Designing a minibinder against a Flavobacterium tissue inhibitor of metalloproteinase

The target is a tissue inhibitor of metalloproteinase from Flavobacterium, or possibly one domain of it: MKKLLLMALLGFGLAATAQNKDCEFTIISNGDGKELKSTKDYLMYEKVFAGTSQFMFFSMSNNEGVPVLNFQLLAKSKEFPKVFCIDKTSKIYIQLTNGKIITLISATEEQCSGLIYDNNEKNNIRVLTGSFLFTKGSLEELEKNSISFIRVKYATETVDYPVKSELNSENMKEKYSPDTYFINNLKCIR

The starting binder has 88 residues: NKERDRAVKEAKEMQKDLKEKLKKPKVNKEELKELFRMFNEVAIAYIKILFNRGNEDEEIERELEEIYEEIKKLRLLLVKVILKYLQQ

The site consists mostly of target strands, which expose nonpolar residues such as Ile28, Leu74, Ile116 and Val127 among polar ones such as Gln72 and Thr129. Target loops add the acidic Asp41 and Glu109. The binder lies across this surface with its second and third helices. All structures and outcomes here are computational predictions that no experiment has tested. Each variant edits the running best, initially the starting binder, and is compared with it.

What happens on changing isoleucine 47 to tyrosine in the second helix? The edit is computed to be strongly favorable. Ile47 rests against the target's Leu74, Ile116 and Val127. As the pose shifts, Tyr47 meets the target's Phe57 and Leu74 and hydrogen bonds to Gln72. A ring with a polar tip probably suits this mixed patch, and the variant becomes the running best.

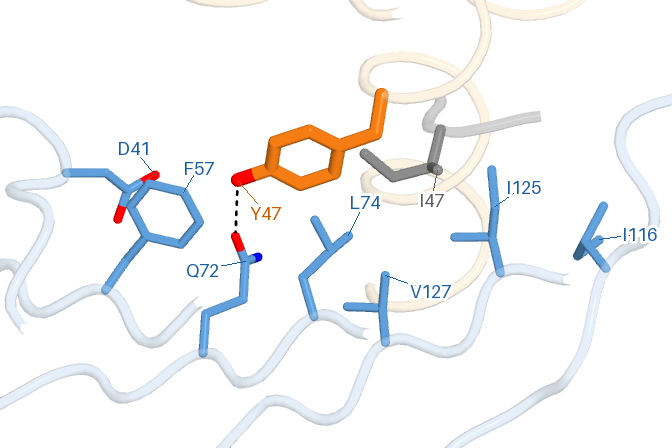
Isoleucine 47 (gray) to tyrosine (orange), with target residues including Phe57, Gln72 and Leu74 in blue. Only one of the repeated predictions is pictured each time, with dashes for its possible hydrogen bonds; the discussion ignores those that don't recur across predictions.

How does isoleucine 82 to tryptophan fare in the third helix? It is computed to be unfavorable, so Ile82 stays. The larger ring keeps the contact with target Ala107 and adds Ser106 and Leu133. However, the binder shifts and its Asn40 loses hydrogen bonds to the target backbone, which may outweigh the added packing.

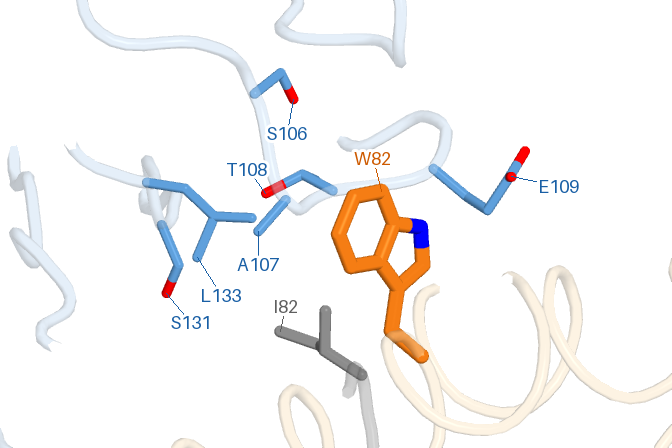
Isoleucine 82 to tryptophan, beside target Ser106, Ala107 and Leu133.

What about tyrosine 47 to lysine? The computed effect is unfavorable. Lysine still reaches the target's Phe57 and Leu74 but makes no hydrogen bond to Gln72, suggesting that touching the nonpolar residues is only part of what tyrosine supplies.

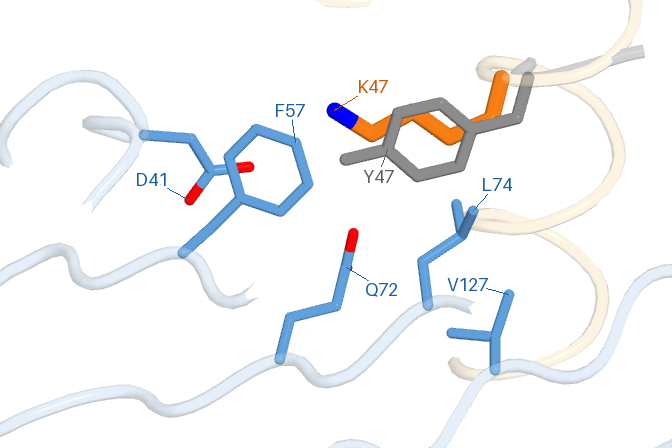
Tyrosine 47 to lysine, with target Phe57, Gln72 and Leu74.

Does lysine 29 to histidine, in the second helix, make a difference? It does, and is computed to be unfavorable. Both side chains touch the target's Glu109, so the contacts do not explain the result. Lysine's positive charge may suit that acid better than a mostly neutral histidine.

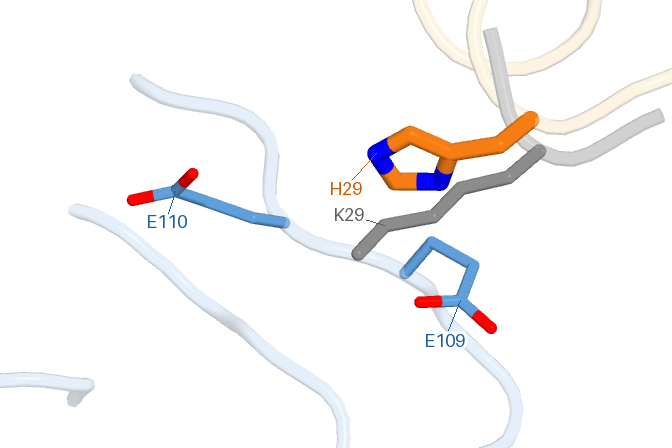
Lysine 29 to histidine, near target Glu109 and Glu110.

What follows from tyrosine 47 to leucine? This is computed to be strongly unfavorable. Leucine only grazes the target's Leu74 and Val127, the bond to Gln72 disappears, and the pose shifts. It seems to lack both the polar tip and the reach that lysine at least preserves.

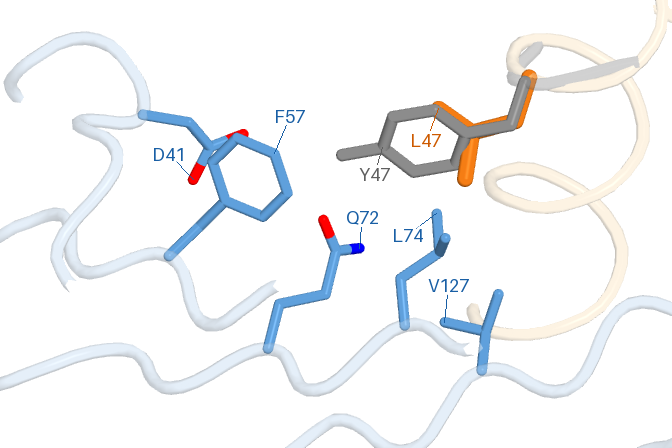
Tyrosine 47 to leucine, with target Gln72, Leu74 and Val127.

How does the second helix take asparagine 40 to phenylalanine? The computed outcome is strongly unfavorable. Asn40 hydrogen bonds to the target's Gln111 and Thr129 and to the backbone of Val127 and Thr129. Phenylalanine instead lies against target Gly114, Ile116 and Val127, and this packing is apparently a poor substitute for the amide's bonds.

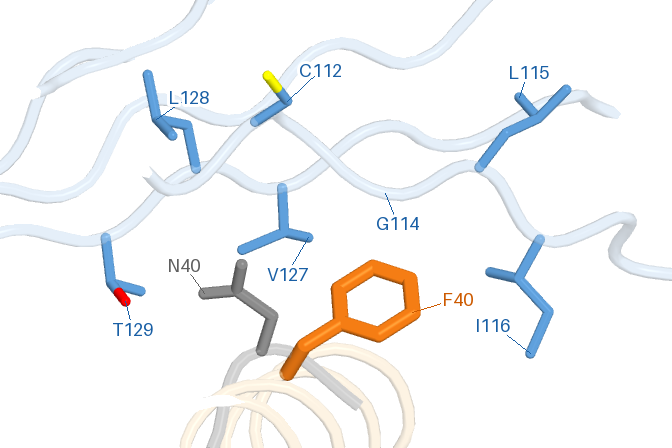
Asparagine 40 to phenylalanine, among target Gly114, Ile116, Val127 and Thr129.

And asparagine 40 to tyrosine? It is computed to be unfavorable, leaving Asn40 in place. Tyrosine trades the asparagine's network for a hydrogen bond to the backbone of target Gly114, and the binder shifts. That bond may explain why the penalty is milder than with phenylalanine.

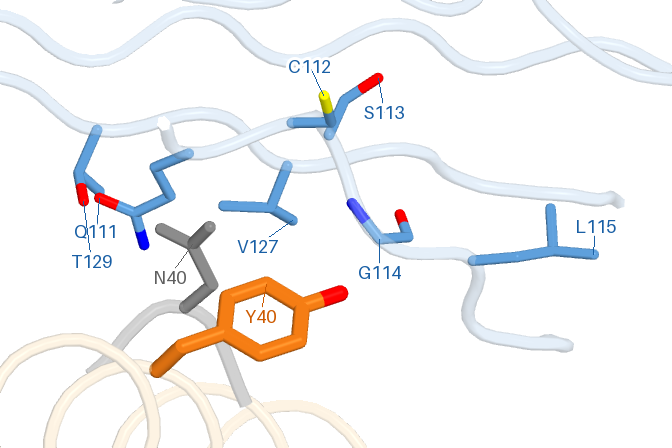
Asparagine 40 to tyrosine, with target Gln111, Gly114 and Thr129.

What does leucine 32 to phenylalanine do in the same helix? The edit is computed to be unfavorable. Leu32 has no consistent target contact in the running best, whereas the ring reaches target Glu109. The binder's Lys29 loses that same partner, and its Phe51 leaves target Phe55 and Lys76, so the new contact may come at the expense of others.

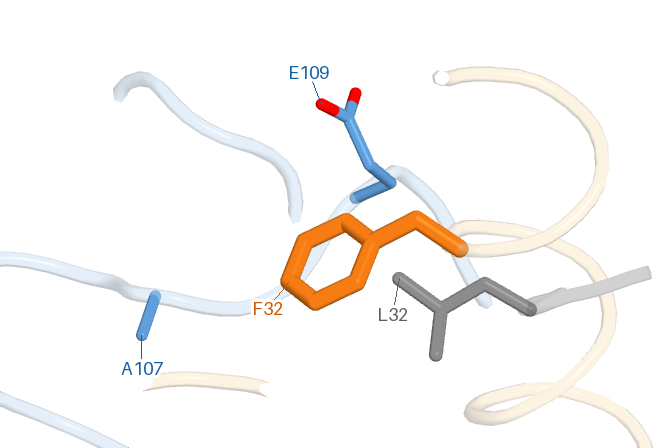
Leucine 32 to phenylalanine, near target Ala107 and Glu109.

What if phenylalanine 39 to glutamate, phenylalanine 51 to lysine and arginine 75 to tyrosine come together? The set is computed to be strongly unfavorable. Beforehand, the binder's Phe39 touches target Thr129, and its Phe51 sits against target Phe55, Leu74 and Lys76. Arg75, on the third helix, forms a salt bridge with target Asp41 and a hydrogen bond with Ser59. The variant cannot be placed reliably on the target, so its contacts are unknown, and no single edit can be blamed.

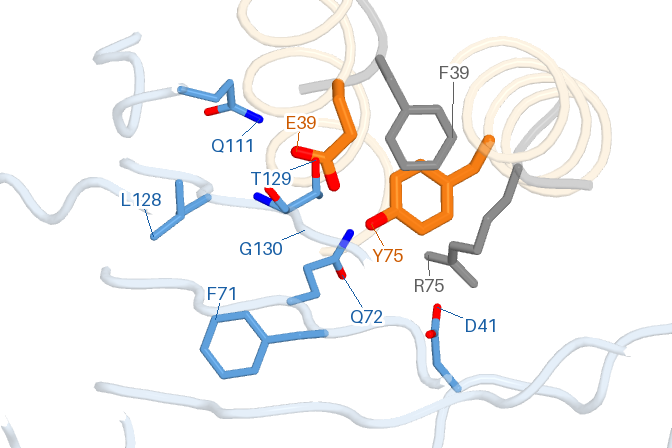
Arginine 75 to tyrosine and phenylalanine 39 to glutamate, laid onto the earlier design's pose, with target Asp41 and Thr129.

How do asparagine 40 to glutamine, tyrosine 47 to valine and tyrosine 68 to lysine combine? Together they are computed to be strongly unfavorable. The binder's Gln40 still bonds to target Gln111 and nearby backbone, but its Val47 touches target Leu74 and Ile125 without bonding to Gln72. On the third helix, Lys68 gives up the tyrosine's hydrogen bonds to target Asp41. Any of these changes could contribute.

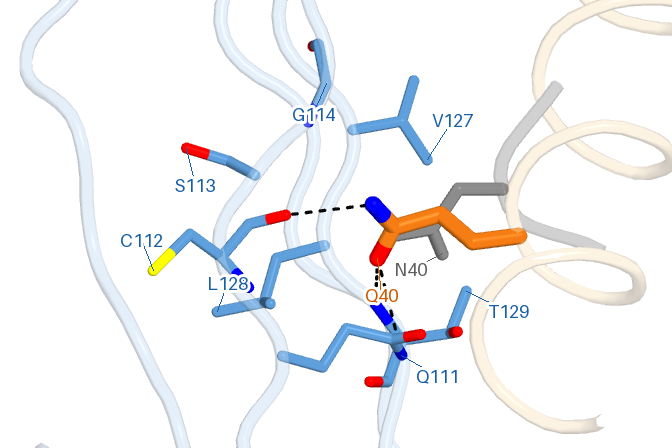
Asparagine 40 to glutamine, with target Gln111, Cys112 and Thr129.

What comes of phenylalanine 36 to glutamine in the second helix? It is computed to be strongly favorable and joins Tyr47 in the running best. Phe36 leans on the target's Thr108 and Gln111. Glutamine lies along target Thr108 and Glu109 and hydrogen bonds to the Glu109 backbone. This polar loop appears to prefer a partner that can bond to its main chain.

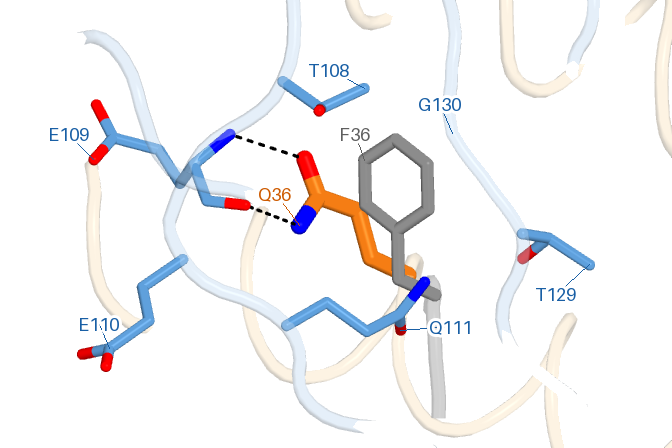
Phenylalanine 36 to glutamine, beside target Thr108, Glu109 and Gln111.

Where do lysine 29 to methionine, glutamine 36 to methionine and tyrosine 47 to phenylalanine lead? The computed result is strongly unfavorable. All three side chains still touch the target, but the positive charge beside its Glu109 is gone, as are the hydrogen bonds to the Glu109 backbone and Gln72. Losing these polar features is a plausible cause, though their shares cannot be separated.

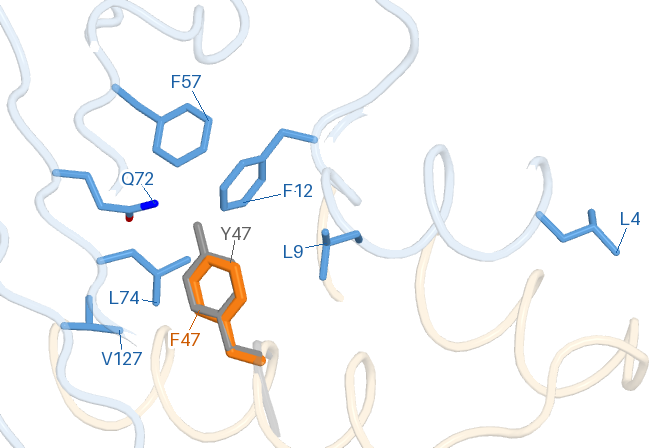
Tyrosine 47 to phenylalanine, with target Phe12, Gln72, Leu74 and Val127.

What is the effect of lysine 48 to tyrosine, arginine 53 to phenylalanine and lysine 72 to isoleucine? The combination is computed to be favorable, and all three edits enter the running best. On the second helix, Tyr48 keeps the contact with target Ile116, while position 53 has no lasting target contact before or after. On the third, Ile72 stays against target Thr26 and Lys40 but loses the hydrogen bond to Thr26. The binder's Glu69 gains a salt bridge with target Lys40, perhaps helped by the removal of a neighboring positive charge, but no edit can be credited alone.

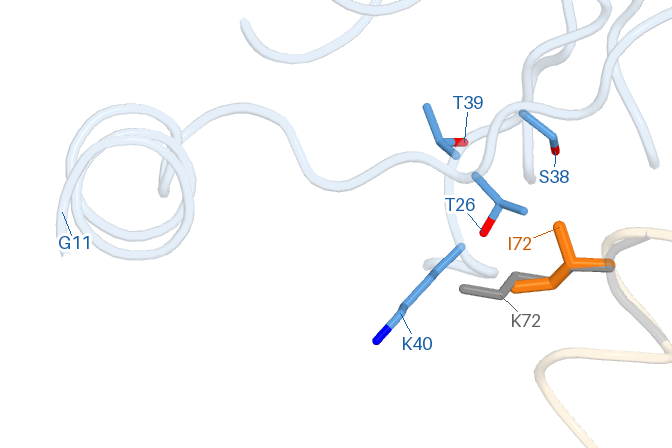
Lysine 72 to isoleucine, near target Thr26 and Lys40.

What happens with glutamate 69 to asparagine? The edit is computed to be about neutral, and Glu69 is kept. Asparagine loses the hydrogen bond to target Thr26 and the salt bridge with Lys40, and merely brushes Gly11. That salt bridge therefore seems unlikely to account for the preceding gain.

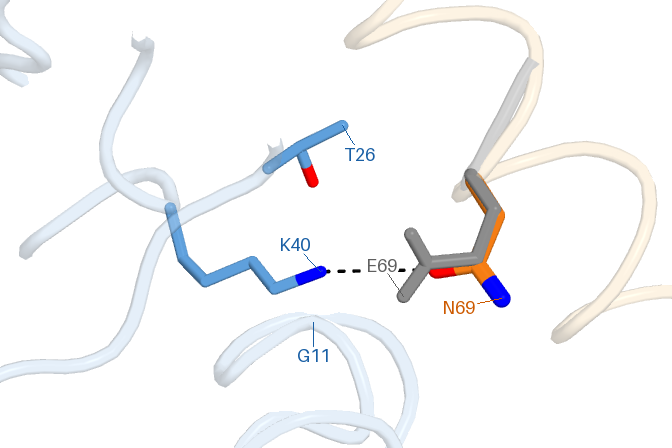
Glutamate 69 to asparagine, with target Gly11, Thr26 and Lys40.

How does the binder respond to asparagine 40 to tyrosine, asparagine 52 to leucine and tyrosine 68 to aspartate? This variant is computed to be strongly unfavorable. Its Tyr40 bonds to the backbone of target Gly114 and Val127 but no longer to Thr129, and its Leu52 drops the bond to target Asp118. Its Asp68 loses the bonds to target Asp41, a like charge that may repel it. The cost belongs to the set as a whole.

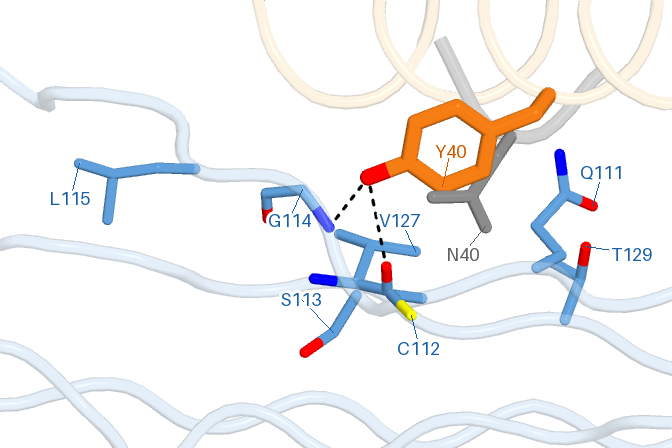
Asparagine 40 to tyrosine, among target Gln111, Gly114, Val127 and Thr129.

Does leucine 76 to serine, in the third helix, change the picture? Its computed effect is roughly neutral, so Leu76 remains. Leucine spans the target's Ile28, Leu36, Lys37 and Ser38. Serine keeps the Leu36 contact and hydrogen bonds to Ser38, which may offset the lost packing.

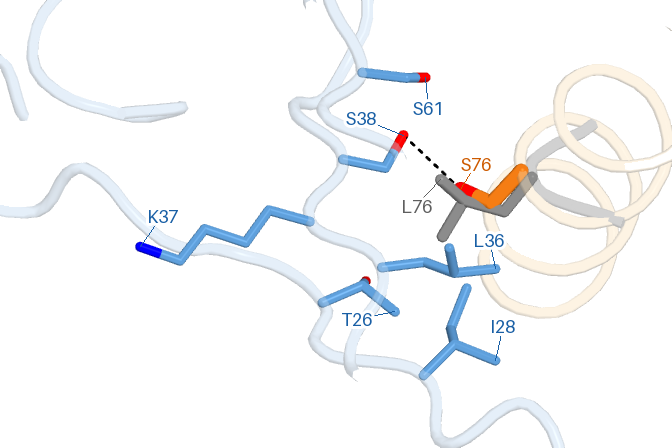
Leucine 76 to serine, with target Ile28, Leu36 and Ser38.

What of arginine 37 to serine, lysine 80 to tyrosine and isoleucine 82 to methionine? They are computed to be about neutral together and are not carried forward. The binder's position 37 bonds to target Gln111 through its backbone with either side chain. Its Tyr80 exchanges a hydrogen bond to target Asn30 for one to Asp32 and also reaches Asn63 and Glu64, while its Met82 touches target Thr108 as well as Ala107. The wider footprint brings no clear predicted benefit.

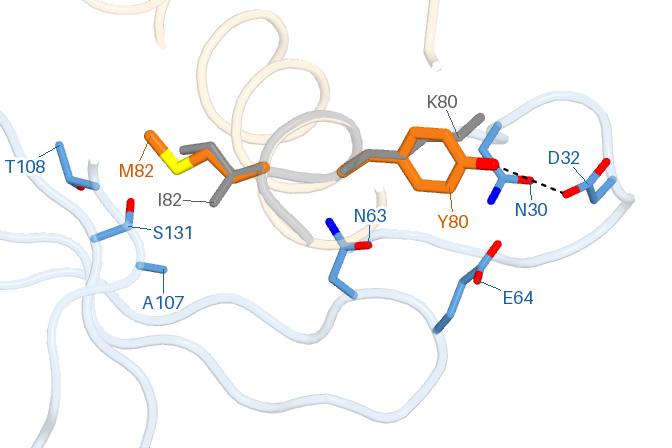
Lysine 80 to tyrosine and isoleucine 82 to methionine, with target Asn30, Asp32, Ala107 and Thr108.

How does glutamine 36 to glutamate compare? It is computed to be essentially neutral, and Gln36 stays. Glutamate preserves the contacts with target Thr108 and Glu109 and bonds to the backbone of both Glu109 and Glu110. Bonding to this loop's main chain seems to matter more than whether the side chain is charged.

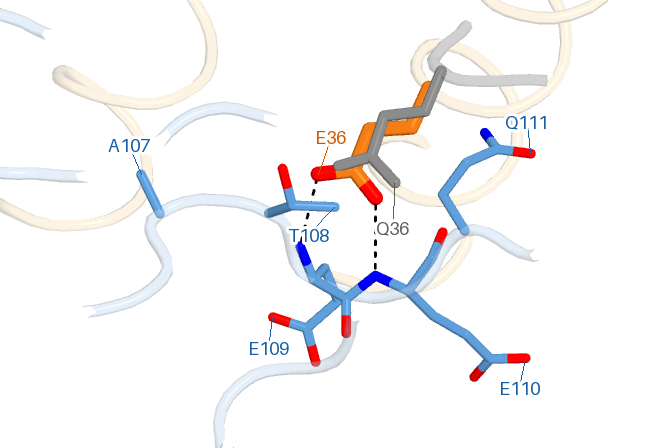
Glutamine 36 to glutamate, beside target Thr108, Glu109 and Glu110.

The overall best carries Gln36, Tyr47, Tyr48, Phe53 and Ile72. It is computed to be strongly favorable relative to the start, and its interface is predicted with confidence.

Its sequence is: NKERDRAVKEAKEMQKDLKEKLKKPKVNKEELKELQRMFNEVAIAYYYILFNFGNEDEEIERELEEIYEEIIKLRLLLVKVILKYLQQ

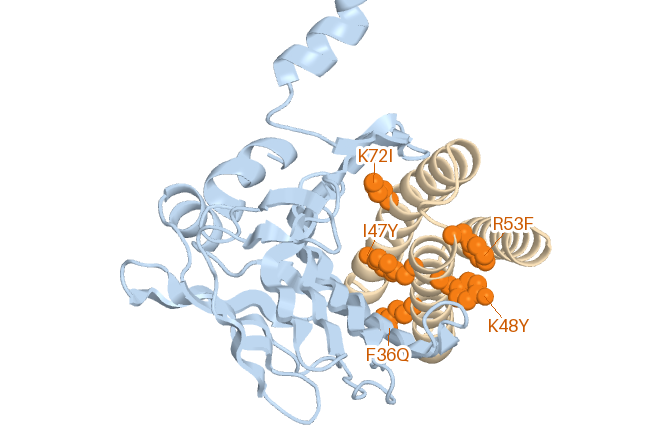
The whole final complex, with the target pale blue, the binder pale orange and side chains that differ from the start as orange spheres.

The predictions favor a binder whose second helix combines packing with well-placed hydrogen bonds. The clearest preferences are tyrosine at 47, reaching target Gln72 beside Leu74; asparagine at 40, bonding to the target strand at Val127 and Thr129; and glutamine or glutamate at 36, bonding to the target backbone around Glu109. The binder's Lys29, Leu32 and Ile82 each fare better than the aromatic replacement tried.

The binder's Phe39 and Phe51 supply further packing, its Asn52 bonds to target Asp118, and its Tyr68 and Arg75 engage target Asp41. The case for keeping them rests on combined edits, as does the case for Tyr48, Phe53 and Ile72. Binder positions 69 and 76 tolerate the smaller polar residues tried. Above all, the predictions favor avoiding short nonpolar side chains at 47, aromatic rings at 40 and phenylalanine at 36, each of which gives up hydrogen bonds that this target appears to reward.